Changing a nanobody against a Gemmiger HPr protein

The target was the PTS HPr component phosphorylation site protein from Gemmiger.

Target sequence: MVAHLLTASRAPGSTLDTGAEDAADCVRLFWRSFIMVKQVKVSNFTEVKGIVSAAAKCYNDVGVHDMKGSIADAKSILGMMSLDYSHPVKIVCEDERDLNSVVNAIKQ

Starting nanobody, numbered sequentially along the chain: QVQLQESGGGLVQAGGSLRLSCAASERLSSLVSMGWFRQGPGKEREFAAAISLVVDITYYADSVKGRFTISRDNDKNTVYLQMNSLKPDDTAVYYCAASPLRRFGPGRLERNYDYWGQGTQVTVSS

This is the structural model for those sequences.
Amino acid sequence: MVAHLLTASRAPGSTLDTGAEDAADCVRLFWRSFIMVKQVKVSNFTEVKGIVSAAAKCYNDVGVHDMKGSIADAKSILGMMSLDYSHPVKIVCEDERDLNSVVNAIKQ
Amino acid sequence: QVQLQESGGGLVQAGGSLRLSCAASERLSSLVSMGWFRQGPGKEREFAAAISLVVDITYYADSVKGRFTISRDNDKNTVYLQMNSLKPDDTAVYYCAASPLRRFGPGRLERNYDYWGQGTQVTVSS
């Protein structure tokens, strides 16, 4: 996976404004930007709460995937409690800074 | 608009193997998930296997775990289902499904997939 900034230094609306077609709008806005992934081992409830607290401060959505294909909203404690933590989980975000803030929360 | 085309179905004897292919009309990098569902005679359609393409996680129904393997080929925009040690109970129409959206909850639910292929028949004789 390659990290790439689609932010203000590159007028993101210009791609949508110059030629966006109807069929691409929702999907491209959601998945056109970079998808950053980091794998983490979550060992206890304190770390789950740390993830939720950090994600709540993020502008972007943060997703967490377990090894059984379940996906949780990292901003939702109830969603996060439904995951299988017997294996490392993968944290997903479109923005590297938001991703790092969530991952770093469990290292402290 | 994602179009999915399955291939590789057919008649096979019990204990045999078959590989299904599902070619997508878009790059796999534009999709969140792809999976296989199957519907046997007189049964409701059920989950078989899926891959979370963004995070590269594969997962399976208990009835096929250890016998089926899902894999991807990004260059061909194709997902495969390798089916080994086939049993008569595996007889079904196999549907490829895909979603470009990240949805919360279990990845085995049919409502989490927006695009569906026409299905390919797999028949396992005893």

All structures and binding effects described here were computed, not measured.

Round 1. We begin in the binder's CDR3 with P106N, at a proline that only brushed target G69 and S70. Against the starting design, predicted binding was stronger, and this variant became the template, the best design so far and the base for further changes. The asparagine touched the same pair just as lightly, but the pose shifted and binder R108 gained a hydrogen bond to the backbone of target K68. Removing the proline ring may have let the loop settle differently.

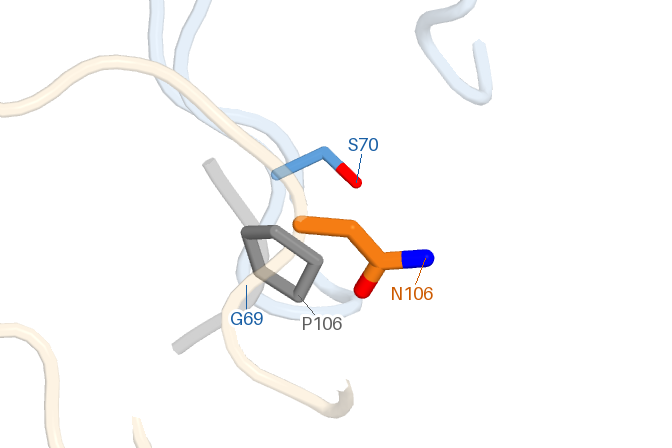
P106N is shown beside target G69 and S70, with the old side chain gray, the new one orange and target residues blue. Each close-up shows one of several predicted models, with close polar atoms joined by dashes; the text follows the consensus of the predictions, so the two can differ.

Round 2. G107I and R108I came together in CDR3, where the glycine shared a backbone hydrogen bond with target G69 and the arginine bonded to the backbone of target K68. Modeling suggested that the binder gained affinity, and both changes entered the template. I107 kept the backbone bond and packed against target I71, while I108 made no lasting contact. In a shifted pose, binder V32 also reached I71 and binder V54 met target H65 and V92, although binder V55 and I57 gave up some contacts. Covering the nonpolar I71 plausibly helped, but neither change could be credited alone.

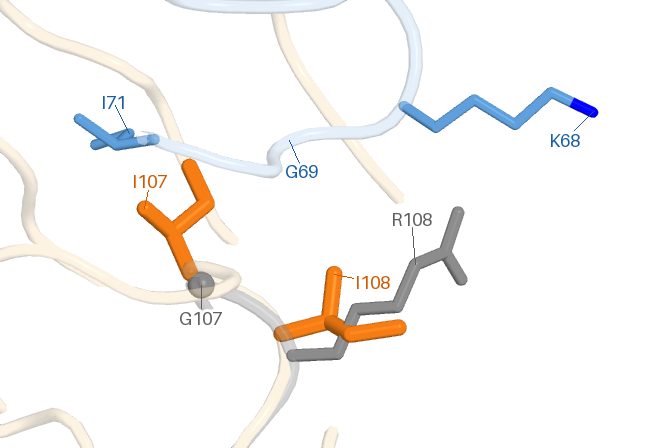
G107I and R108I are shown with target K68, G69 and I71.

Round 3. F104P replaced a CDR3 phenylalanine that lay against I71, A72 and D73 on a target strand. Our calculations indicated that it strongly disfavored complex formation, and the template stood. Proline merely grazed I71 and D73, and among other losses binder V32 left target I71. Its ring probably constrained the backbone next to binder G105, which paired with that strand.

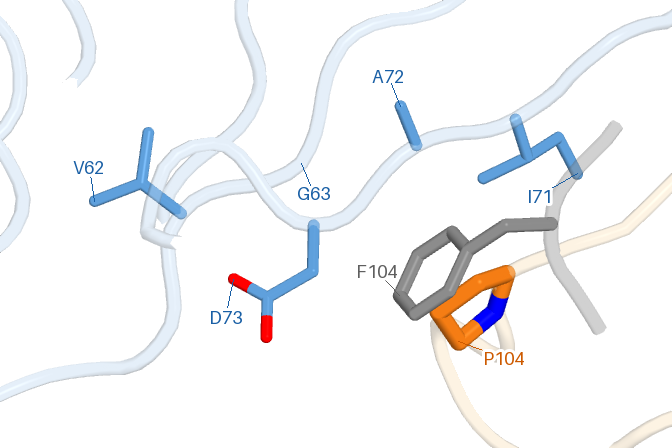
F104P is shown with target V62, G63, I71, A72 and D73.

Round 4. F104T exchanged that same phenylalanine, resting on target I71, A72 and D73, for a small polar residue. Here the change raised predicted binding and was carried forward. Threonine packed against A72 and D73, with no new contacts elsewhere. Unlike proline, this branched residue favors an extended backbone, and it may have suited the surroundings of the acidic D73 better than an aromatic ring did.

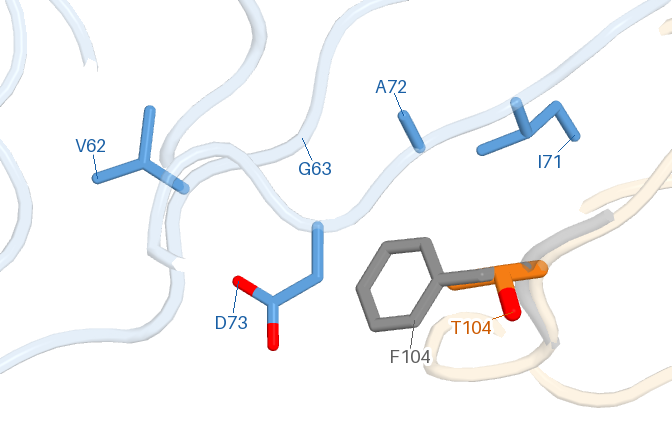
F104T is shown with target V62, G63, I71, A72 and D73.

Round 5. Turning to CDR2, S52A removed the hydroxyl from a serine that lightly touched target H65. Compared with the template, modeled binding was stronger, so the alanine stayed. Its contact with H65 remained faint, while binder V54 traded target H65 for target I35. That more hydrophobic pairing may have helped, though the alanine's own contacts explained little.

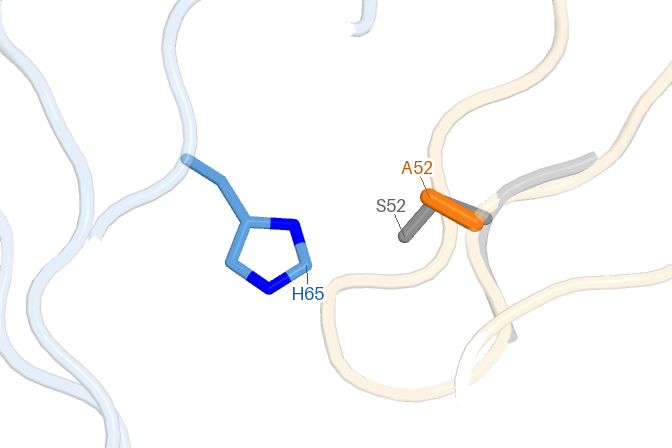
S52A is shown beside target H65.

Round 6. N106G removed a CDR3 side chain at a position that by now packed against target G69 and S70 and formed hydrogen bonds to S70 and the K68 backbone. Modeling suggested that the binder lost much of its affinity, and the change was dropped. No reliable bound arrangement emerged, so there were no new contacts to inspect. A second glycine beside binder G105 may have left the loop too flexible.

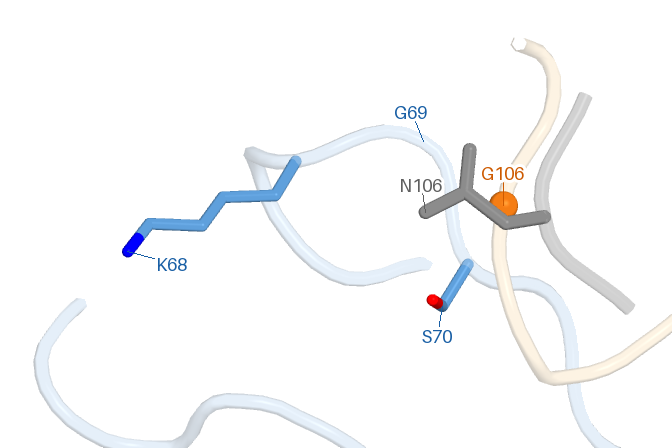
N106G is shown laid onto the earlier design's pose, with target K68, G69 and S70.

Round 7. R103F put an aromatic ring in place of a CDR3 arginine that hardly reached target I71. The calculations indicated that this greatly disfavored the complex, and the template kept its arginine. The ring did pack against I71, but binder Y59 lost its contact with target M67 and moved its hydrogen bond from the backbone of target G69 to that of D66. The local gain in packing apparently came at the expense of the neighboring fit.

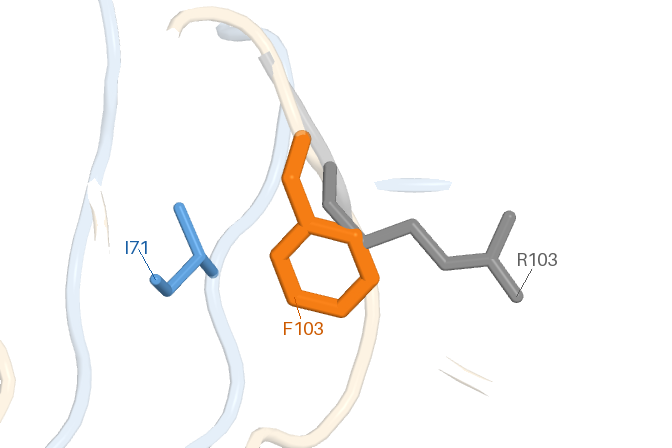
R103F is shown beside target I71.

Round 8. T104F restored the original CDR3 phenylalanine, at a point when the threonine lay against target I71, A72 and D73. Here the reversal lowered predicted binding, so threonine remained. Phenylalanine touched the same residues, leaving the contacts unable to explain the difference. The result did agree with round 4, suggesting that backbone preference or polarity mattered more than bulk.

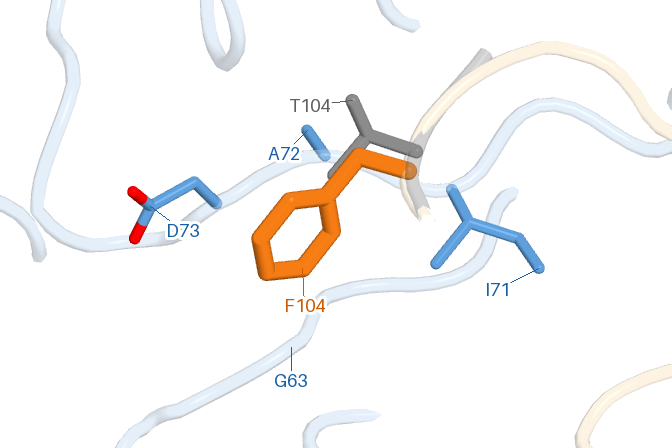
T104F is shown with target G63, I71, A72 and D73.

Round 9. L101V shortened a CDR3 leucine that only skimmed I35 in a target loop. Relative to the template, computed binding was far weaker, and the change was discarded. Valine had no consistent contact with the target, but losing so faint a touch hardly accounted for the effect. The leucine may have supported the shape of CDR3 itself.

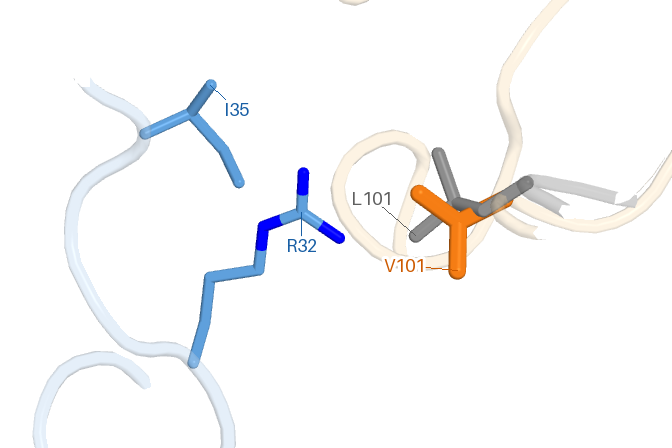
L101V is shown with target R32 and I35.

Round 10. G105R placed a long, charged side chain on the CDR3 glycine whose backbone was hydrogen-bonded to that of target I71. Modeling suggested a large loss of affinity, and the template was unchanged. The variant could not be placed on the target with confidence. Close backbone pairing probably left no room for a side chain, or required a conformation that glycine adopts most easily.

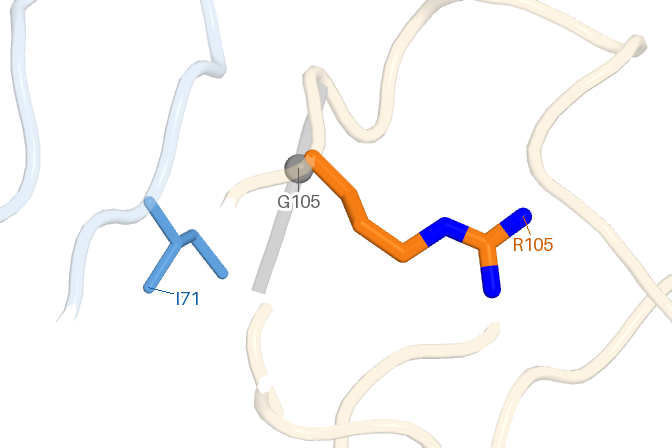
G105R is shown beside target I71.

Round 11. M34V and G105R were combined, the first at a CDR1 methionine with no stable target contact, the second at the glycine paired with target I71. Our calculations indicated that the pair strongly disfavored complex formation, and neither was kept. Again, no dependable pose was found. G105R had done as much alone, so the effect of M34V remained unknown, beyond its failure to compensate.

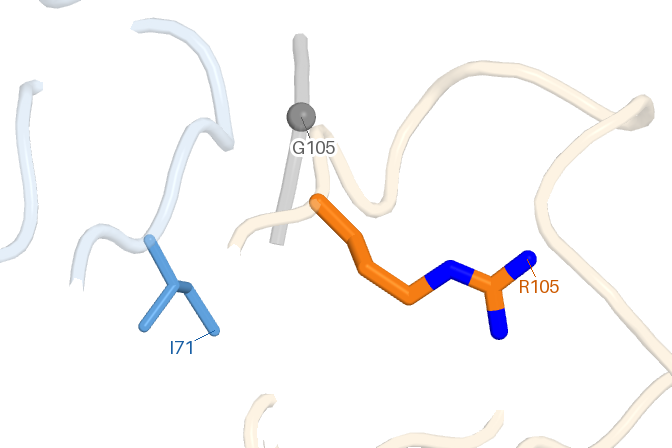
G105R, one change of the pair, is shown beside target I71.

Round 12. Y59L replaced a CDR2 tyrosine that lay across target M67, K68 and G69 and hydrogen-bonded to the G69 backbone. Here predicted binding held roughly steady, and the template retained tyrosine. Leucine kept only the K68 contact, but as the pose moved, the backbone of binder V55 bonded to target K90 and binder I107 packed against target G69. Those gains may have offset the losses.

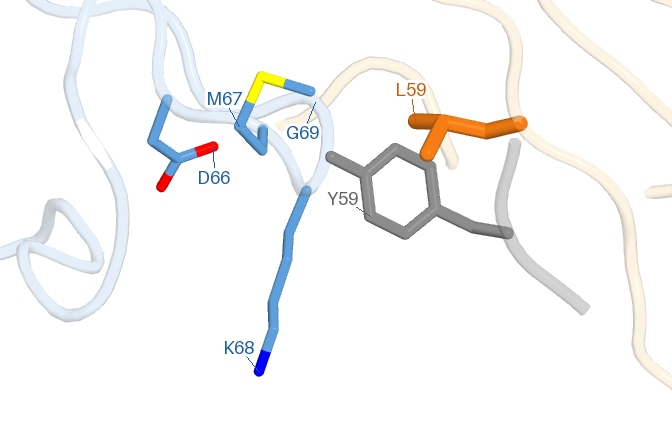
Y59L is shown with target D66, M67, K68 and G69.

Round 13. I107T introduced a smaller, polar residue where the CDR3 isoleucine covered target I71 and paired with the backbone of target G69. Set against the template, binding was predicted to be much weaker, so isoleucine stayed. Threonine kept both interactions and even added a hydrogen bond to the G69 backbone. However, binder N106 lost its bond to target K68 and its packing against G69, and binder Y59 left target M67. The larger nonpolar side chain probably seated this whole region better.

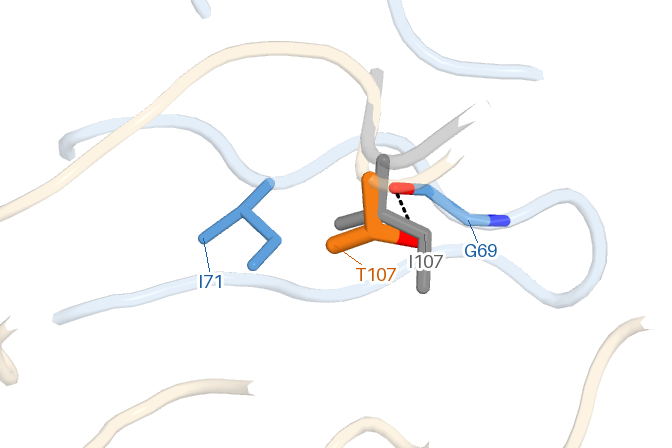
I107T is shown with target G69 and I71.

Round 14. N106S shortened the CDR3 asparagine that rested on target G69 and S70 and bonded to S70 and the K68 backbone. Modeling suggested that the binder retained about the same affinity, and the template did not change. Serine made only glancing contact with G69 and S70, while binder I107 gained packing against G69. The asparagine's hydrogen bonds therefore seemed dispensable when another small polar residue took its place.

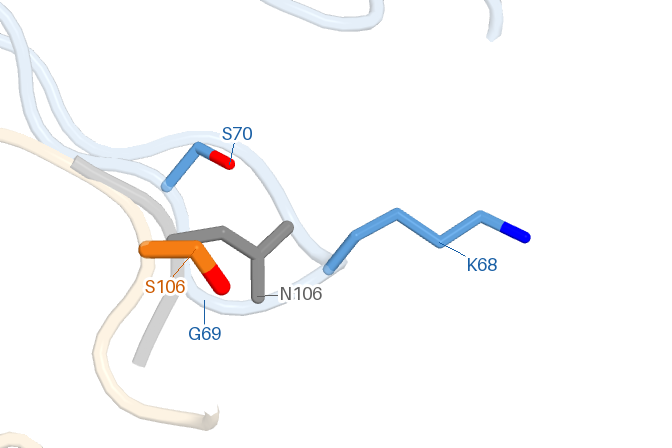
N106S is shown with target K68, G69 and S70.

Round 15. N106L swapped the same asparagine, with its contacts to target K68, G69 and S70, for a hydrophobic residue. The calculations indicated that this heavily disfavored the complex, and it was not adopted. Leucine scarcely reached S70, and the binder shifted. Its R27 met target S33 and its V32 and V54 met target H65, but V54 left target I35 and binder Y59 left target M67 and K68. A bulkier, nonpolar group probably fitted poorly beside this polar stretch of the target.

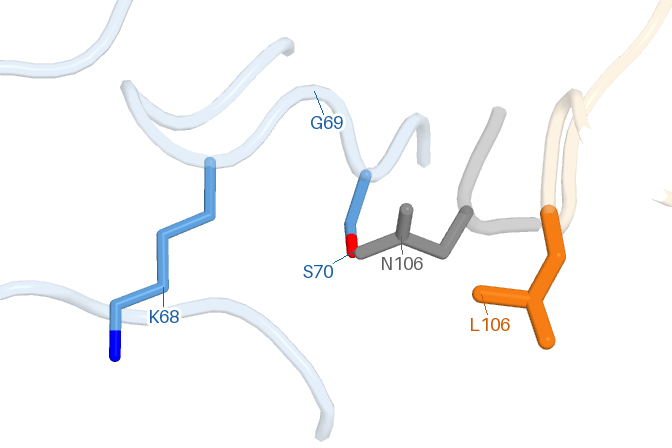
N106L is shown with target K68, G69 and S70.

Round 16. Y59F removed just the hydroxyl from the CDR2 tyrosine that spanned target M67, K68 and G69 and bonded to the G69 backbone. Here the change left computed binding about level, and tyrosine stayed in the template. Phenylalanine preserved the packing without the hydrogen bond. Together with the leucine result, this suggested that the bond contributed little.

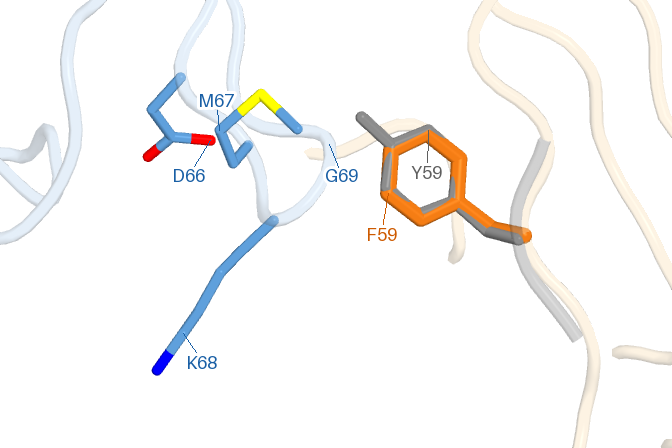
Y59F is shown with target D66, M67, K68 and G69.

Round 17. G105A added a single methyl group to the CDR3 glycine paired with the backbone of target I71. Modeling suggested that the binder lost a great deal of affinity, and glycine was kept. As with arginine, no convincing bound structure emerged. Since alanine is small and neutral, the likely requirement was glycine itself, for its lack of a side chain or its backbone freedom.

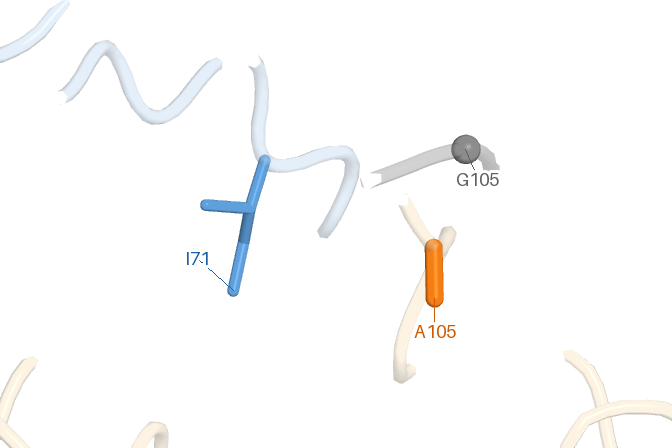
G105A is shown beside target I71.

The best design overall carried S52A, F104T, P106N, G107I and R108I. It was predicted to bind far better than the starting nanobody, and its interface was modeled with confidence.

Final sequence: QVQLQESGGGLVQAGGSLRLSCAASERLSSLVSMGWFRQGPGKEREFAAAIALVVDITYYADSVKGRFTISRDNDKNTVYLQMNSLKPDDTAVYYCAASPLRRTGNIILERNYDYWGQGTQVTVSS

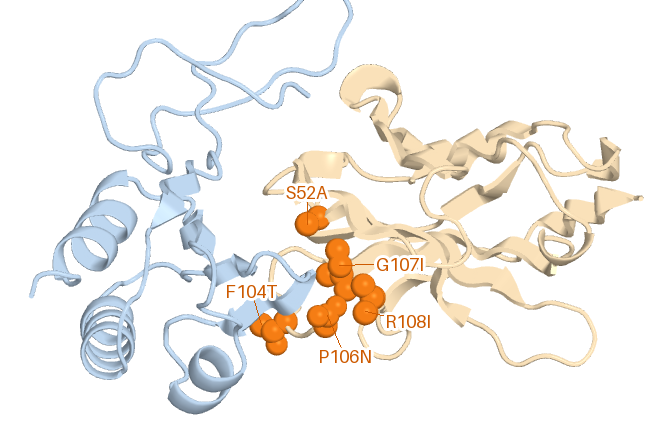
The whole final complex is shown with the target pale blue, the binder pale orange and the side chains that differ from the start as orange spheres.

So what did this target want from a binder? The predictions favored a CDR3 running along the target strand from G69 to D73, held by backbone hydrogen bonds from binder G105 to target I71 and from binder I107 to target G69. Along that binder segment, they favored threonine at 104, glycine at 105, a small polar residue such as asparagine or serine at 106, and the nonpolar isoleucine at 107, which joined binder V32 over target I71.

CDR2 supplied the remaining packing, with binder V54 on target I35 and V92, and binder V55 on target V37, H65 and K90, although neither valine was varied. Alanine was preferred to serine at binder position 52, while position 59 accepted tyrosine, phenylalanine or leucine against the target loop around K68.

In the binder, the predictions argued against a side chain at 105, proline or phenylalanine at 104, glycine or leucine at 106, and threonine at 107. They also favored keeping L101 and R103, where the replacements tried were costly despite how little either residue touched the target.